Q: The target is 30S ribosomal protein S17 from a Candidatus Woesearchaeota archaeon.

Target sequence: MTKTTSTTNCADNNCPIHHGLKTHGRLFRGTVIEAKAGKTATVLWQRKAFLPKYDRYETRRTTMHTHNPECISAKKGDIVALTECKPISKTKHFVITEKIGSDYAYLAREELLIQAEAPKPKTEEETK

Starting minibinder: SELEELFEDLRYYFENRRMPEYALFVLDDIQHEVVRMGDKEFAEIVEELLELFEEYIEMDDPDSEEARRIKRIIYRTGRRLFRYYRYWRRRNQ

The two are predicted to dock like this:
């Protein structure tokens, strides 16, 4: 009796680990900034763009919708590896393949932003 | 070499019409390699192509006239980049 891994009660036909979703190309790293229960994660990828004309760097940000396999279940703040896969949907052409760690800088910034944007003192009349 | 692998990945994008985000990832890695080498012309072509892809990715309608114009420039700039790379490779044999 061949034991399928018990952590592999994976019903996700698009799981690169358990159901053989073909992946292609290079691995990239990004931070999950949103993870919905529908096996989708939004991943933020940042780069340092060198601007030769100005001899300086700028931070550029790109987000993408990715497939978030149940076996991985990446959460907001996780640093993940992702790669291109066959199109799973019109907007999901990338899949998370591994959790690498936690983006503590991102999490700290989110915590500060939440505190800075705490609900203003509530008045019922503003809702009109 | 690392640069050779990156240019093979970039060629794959152009030949197979992959997602433009893929090209952006590859070009970013190329830029870091080229900047480290100090080749200003190489870096300039790479950054031009990066900016074109960033603009293309942000467009709402990839079938618009503006999107087609940008894609045309992407192909032209890509050919220029590969031509420069071929020259660079011969000098580094």
């Amino acid at each position: 009796m061949t034991k399928t891994t018990s952590t592999t009660n994976c019903a996700d036909n698009n799981c690169p680990i358990h159901h053989g979703l073909k992946t292609h190309g290079r691995l990239f790293r990004g931070t999950v900034i949103e993870a919905k229960a529908g096996k989708t994660a939004t991943v933020l990828w940042q780069r340092k763009a060198f601007l030769p004309k100005y001899d300086r760097y700028e931070t550029r940000r790109t987000t993408m919708h990715t497939h978030n396999p149940e076996c991985i279940s990446a959460k907001k703040g996780d640093i993940v590896a992702l790669t291109e896969c066959k199109p799973i949907s019109k907007t999901k052409h990338f899949v998370i393949t591994e959790k690498i760690g936690s983006d503590y800088a991102y999490l700290a910034r989110e915590e500060l932003l939440i505190q800075a944007e705490a609900p203003k003192p509530k008045t019922e009349e503003e809702t009109k | 070499s690392e640069l050779e692998e990156l240019f093979e990945d970039l060629r794959y994008y152009f030949e197979n019409r992959r997602m433009p985000e893929y090209a952006l990832f590859v070009l970013d890695d190329i830029q870091h390699e080229v900047v480290r080498m100090g080749d200003k012309e190489f870096a300039e072509i790479v950054e031009e192509l990066l900016e074109l892809f960033e603009e293309y990715i942000e467009m709402d309608d990839p079938d618009s006239e503006e999107a087609r114009r940008i894609k045309r420039i992407i192909y032209r700039t890509g050919r220029r980049l590969f031509r420069y790379y071929r020259y660079w490779r011969r000098r580094n044999q």

A: Every structure and effect on binding discussed here is a computer prediction, not a measurement.

Q: Does swapping the binder's glutamate 21 to arginine and aspartate 28 to glutamate improve or spoil binding?

A: It is predicted to spoil it. In the starting design, our template, Glu21 rests against target Phe94, while Asp28 touches target Trp45 and forms a salt bridge with Arg47. The candidate cannot be placed reliably, so contacts don't reveal whether the reversed charge or the longer acid is responsible.

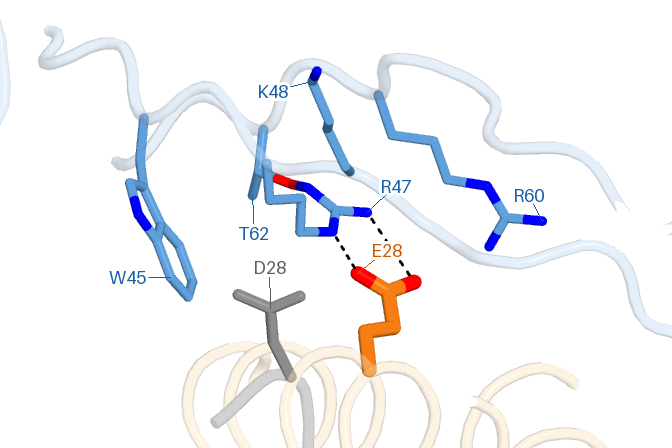
Aspartate 28 to glutamate, with the old side chain gray, the new one orange, and target residues including Trp45 and Arg47 blue. The close-ups each come from a single predicted structure, whose polar contacts are dashed; the text follows the consensus of the predictions, so the two can differ.

Q: With aspartate 28 to methionine and glutamine 31 to arginine, does it bind less or more avidly?

A: Less avidly, by prediction, and its position is uncertain. Methionine cannot keep the salt bridge to target Arg47. Binder Gln31 touches target Phe50 and hydrogen-bonds to its backbone, a role that may not suit the longer, charged arginine.

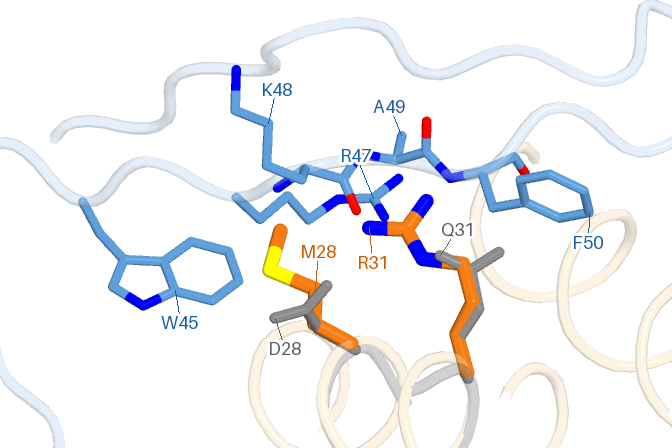
Aspartate 28 to methionine and glutamine 31 to arginine, overlaid on the template's pose beside target Trp45, Arg47 and Phe50.

Q: Is leucine 6 to serine with leucine 50 to lysine an improvement?

A: No, it's a predicted step backward, with no dependable placement. Binder Leu6 and Leu50 lie against target Arg26 and Arg47, respectively. Serine offers less surface, and lysine may be repelled by the arginine.

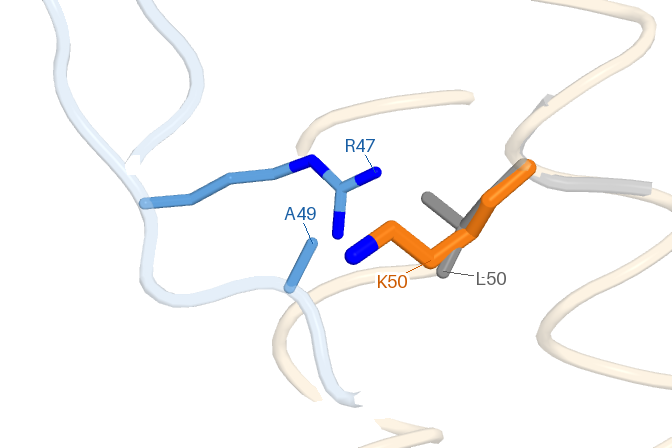
Leucine 50 to lysine, overlaid on the template's pose beside target Arg47 and Ala49.

Q: Do glutamine 31 to tryptophan and leucine 50 to glutamine make it bind more tightly?

A: No, less tightly in the prediction, which leaves the arrangement unresolved. Plausible costs are losing Gln31's hydrogen bond to the target's Phe50 backbone and losing a nonpolar surface against target Arg47.

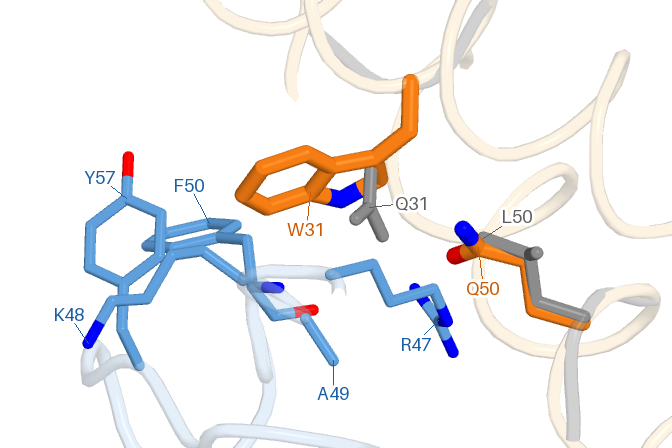
Glutamine 31 to tryptophan and leucine 50 to glutamine, overlaid on the template's pose beside target Arg47 and Phe50.

Q: What consequence do valine 26 to leucine and glutamate 47 to proline have?

A: Predicted binding becomes weaker. Binder Val26 only grazes target Arg26, and binder Glu47 skims the target strand around Phe50. Proline could disturb the binder's third helix, but there is no trustworthy complex to confirm that.

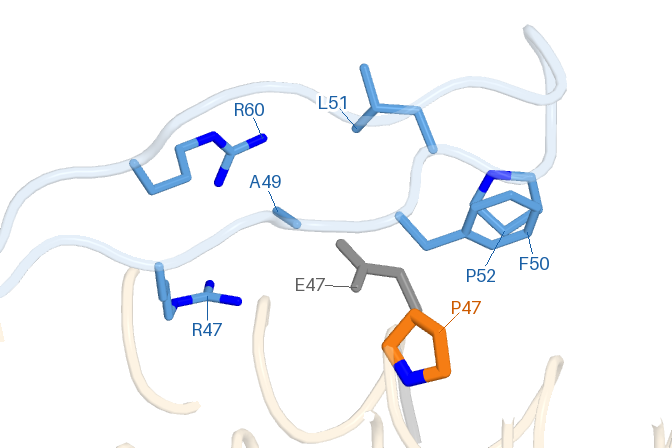
Glutamate 47 to proline, with target Arg47, Phe50, Leu51 and Arg60.

Q: Do methionine 19 to serine and phenylalanine 25 to methionine tend to improve or spoil binding?

A: They greatly improve predicted binding, and this candidate becomes the template. Where Met19 touches target His93, Ser19 also reaches Phe94 and hydrogen-bonds through its backbone to target Glu84. Met25 keeps the phenylalanine's target partners, Phe28, Trp45, Met64 and Phe94, although binder Asp9 loses its salt bridge to target Arg26. A flexible chain may fit this hydrophobic patch better, or the smaller serine may let its loop settle closer; neither swap is isolated.

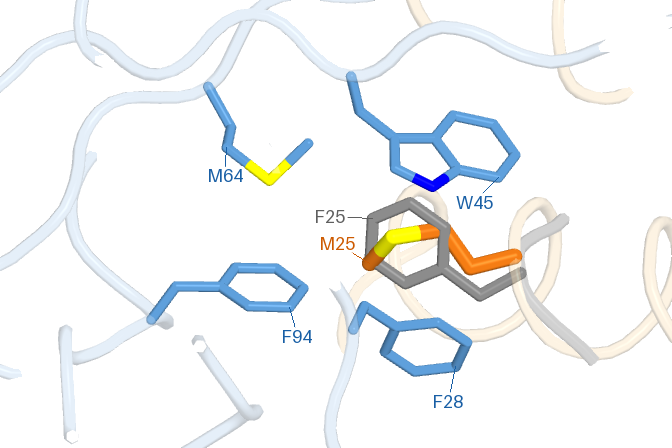
Phenylalanine 25 to methionine, among target Phe28, Trp45, Met64 and Phe94.

Q: With glutamate 2 to glutamine and leucine 50 to isoleucine, does it bind less or more avidly?

A: Far less avidly, as modelled. Gln2 drops the salt bridge to target Arg26, and Ile50, branched near the backbone, only brushes target Arg47 and Arg60. Binder Met25 also loses target Met64 and Phe94, suggesting a poorer central fit despite gains elsewhere.

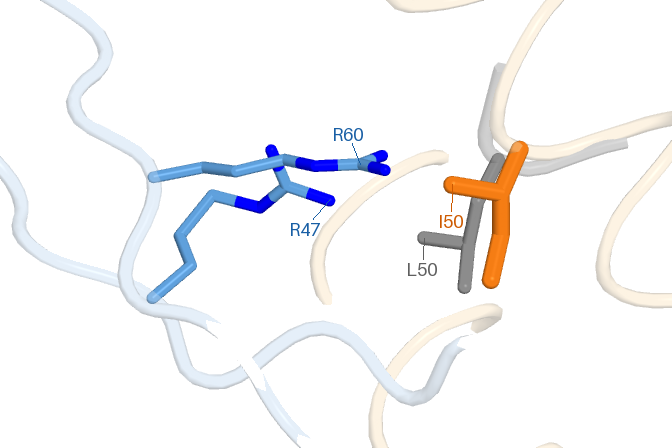
Leucine 50 to isoleucine, beside target Arg47 and Arg60.

Q: Is leucine 24 to glutamine with aspartate 28 to methionine an improvement?

A: No, it's a large predicted step backward. Leu24 lies against target Trp45 and Thr62; Gln24 keeps the former and hydrogen-bonds to the latter. Met28 retains target Trp45 and Arg47 and adds Ala49, while binder Leu50 loses Arg47. These contacts don't readily explain so large a decline.

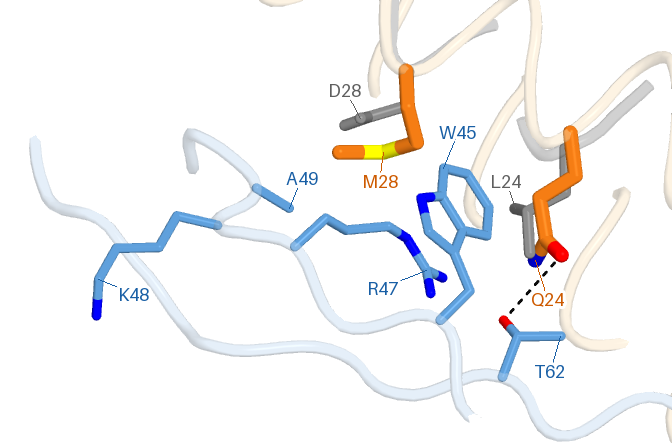
Leucine 24 to glutamine and aspartate 28 to methionine, with target Trp45, Arg47, Ala49 and Thr62.

Q: Do tyrosine 22 to aspartate and histidine 32 to glutamate make it bind more tightly?

A: No, it is expected to bind much less tightly, and finds no clear position. Tyr22 contacts target Gly25, Phe28, Glu84 and Phe94 and hydrogen-bonds to the Arg26 backbone. A short acid probably cannot cover that surface. Binder His32 has no consistent partner, though its swap could contribute.

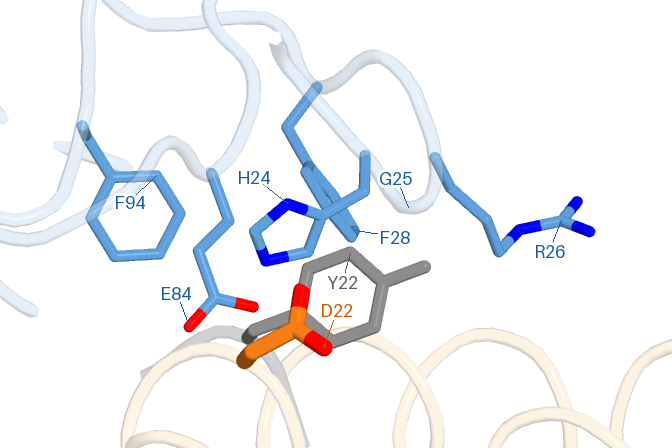
Tyrosine 22 to aspartate, with target Gly25, Arg26, Phe28, Glu84 and Phe94.

Q: What follows from tyrosine 22 to tryptophan and glutamate 44 to aspartate?

A: Computed binding becomes much weaker. Trp22 keeps the tyrosine's packing partners but lacks its hydrogen bond to the target's Arg26 backbone, and the shorter Asp44 nearly loses target Pro52. An aromatic ring alone may be insufficient at position 22, though either swap could be responsible.

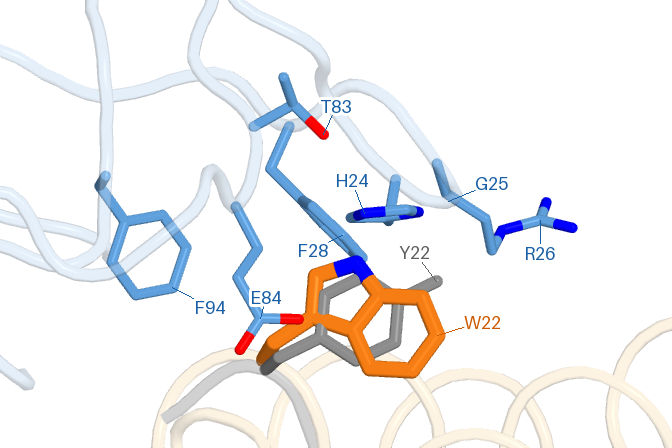
Tyrosine 22 to tryptophan, with target Gly25, Arg26, Phe28, Glu84 and Phe94.

Q: Do tyrosine 22 to glutamate and methionine 25 to tryptophan improve or spoil binding?

A: They spoil predicted binding badly, leaving the new contacts unknown. Glutamate removes the ring lying against target Phe28 and Phe94, and tryptophan may overcrowd the patch that binder Met25 occupies.

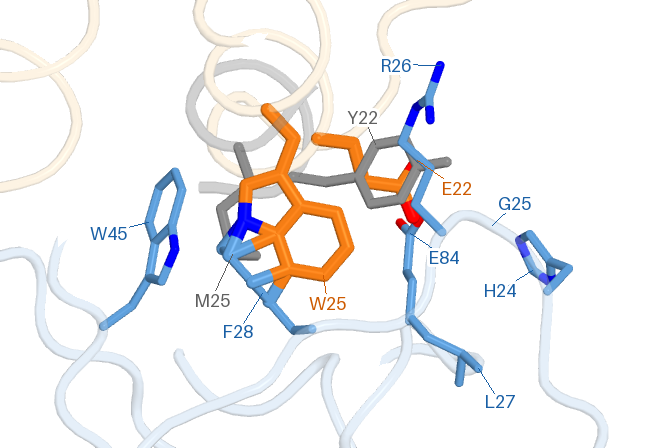
Tyrosine 22 to glutamate and methionine 25 to tryptophan, with target Arg26, Phe28 and Trp45.

Q: With glutamate 2 to tryptophan and methionine 25 to tryptophan, is binding less or more avid?

A: Far less avid, by prediction, with no reliable placement. Binder Tyr22 stays this time, which adds to the suspicion that Trp25 is too bulky. However, Glu2's salt bridge to target Arg26 is also removed.

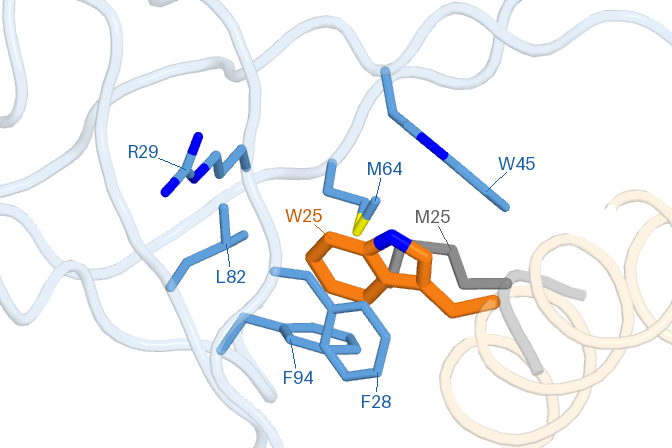
Methionine 25 to tryptophan, among target Phe28, Trp45, Met64 and Phe94.

Q: Is leucine 24 to phenylalanine with glutamate 54 to leucine an improvement?

A: No, it's a major step backward in the prediction, and the arrangement is uncertain. Leucine cannot replace Glu54's salt bridges to target Arg47 and Arg60, and phenylalanine may be too large for Leu24's place against target Trp45 and Thr62.

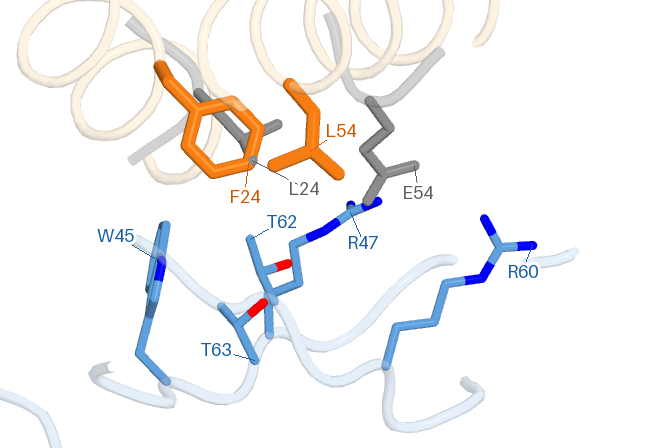
Leucine 24 to phenylalanine and glutamate 54 to leucine, with target Trp45, Arg47, Arg60 and Thr62.

Q: Do aspartate 29 to methionine and glutamate 54 to aspartate make it bind more tightly?

A: Yes, more tightly as modelled, and both swaps join the template. Met29 trades a salt bridge with target Arg26 for packing against Arg26 and Phe28, while binder Asp9 regains its bridge to that arginine. Asp54 still pairs with target Arg47 and Arg60, although binder Leu50 slips away from Arg47. The gain may come from added nonpolar contact, the shorter acid, or both.

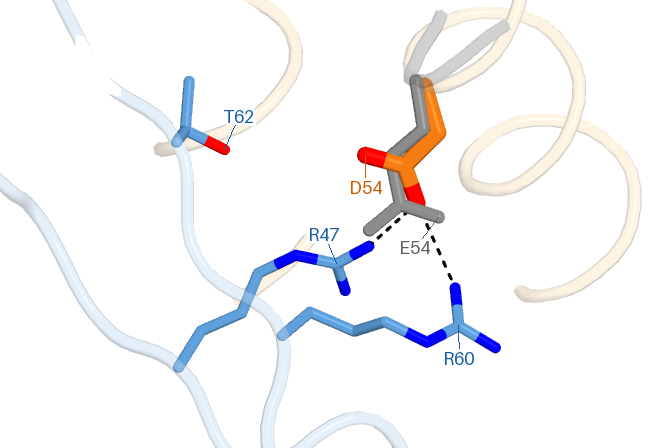
Glutamate 54 to aspartate, with target Arg47, Arg60 and Thr62.

Q: What consequence do glutamate 5 to aspartate and alanine 43 to leucine have?

A: Predicted binding is essentially unchanged, so the template stays. Either acid at position 5 only grazes target Arg26. Leu43 rests on target Phe50 and Pro52, where alanine scarcely reaches Pro52, but the extra contact brings no evident benefit.

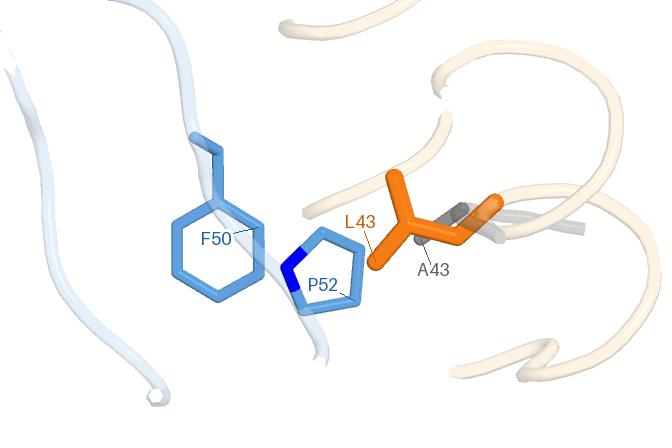
Alanine 43 to leucine, beside target Phe50 and Pro52.

Q: Do tyrosine 12 to serine and leucine 50 to methionine improve or spoil binding?

A: They are predicted to improve it, and both are carried forward. Ser12 gives up the tyrosine's contact with target His24, which binder Arg18 now touches. Met50 restores packing against target Arg47, perhaps because an unbranched chain reaches along the arginine more easily. Some contacts elsewhere disappear, and the credit cannot be divided between the swaps.

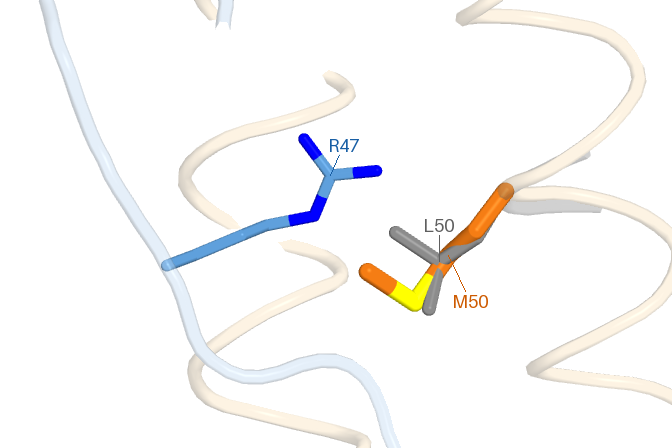
Leucine 50 to methionine, beside target Arg47.

Q: Which design is best overall?

A: The current template, which has a confidently modelled interface and far better predicted binding than the start. It carries tyrosine 12 to serine, methionine 19 to serine, phenylalanine 25 to methionine, aspartate 29 to methionine, leucine 50 to methionine and glutamate 54 to aspartate.

Its sequence: SELEELFEDLRSYFENRRSPEYALMVLDMIQHEVVRMGDKEFAEIVEELMELFDEYIEMDDPDSEEARRIKRIIYRTGRRLFRYYRYWRRRNQ

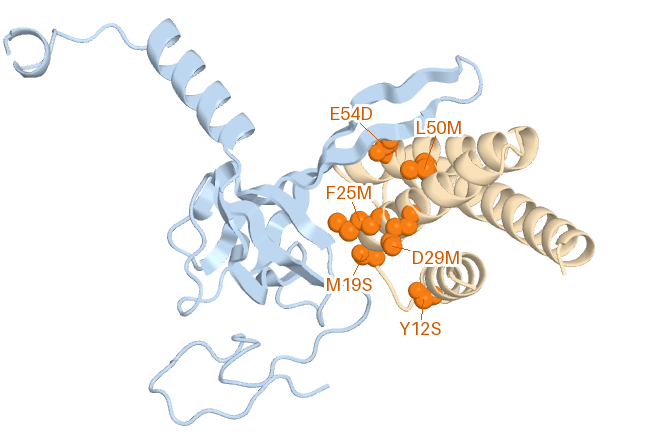
The whole final complex, with the target pale blue, the binder pale orange, and side chains that differ from the start as orange spheres.

Q: What does this target want from a binder?

A: Because the swaps come in pairs, individual preferences are inferences. At the center, the predictions favor a flexible hydrophobic residue, Met25, against target Phe28, Trp45, Met64 and Phe94. Beside it, binder Tyr22 supplies a ring and a hydrogen bond to the target backbone, while small, polar Ser19 bonds to target Glu84. Binder Leu24 and Asp28 cover target Trp45, and Gln31 holds the target's Phe50 backbone.

Around the target's arginines, the predictions favor acids with nonpolar support: binder Asp9 for Arg26, Asp54 for Arg47 and Arg60, and Met50 along Arg47. Binder Met29 arrives in a favorable pair, but its contacts are not evident in the final complex.

They disfavor candidates that replace the binder's Tyr22, Leu24, Asp28 or Gln31, remove the acid at position 2 or 54, or introduce tryptophan at 25, proline at 47, or lysine, glutamine or isoleucine at 50.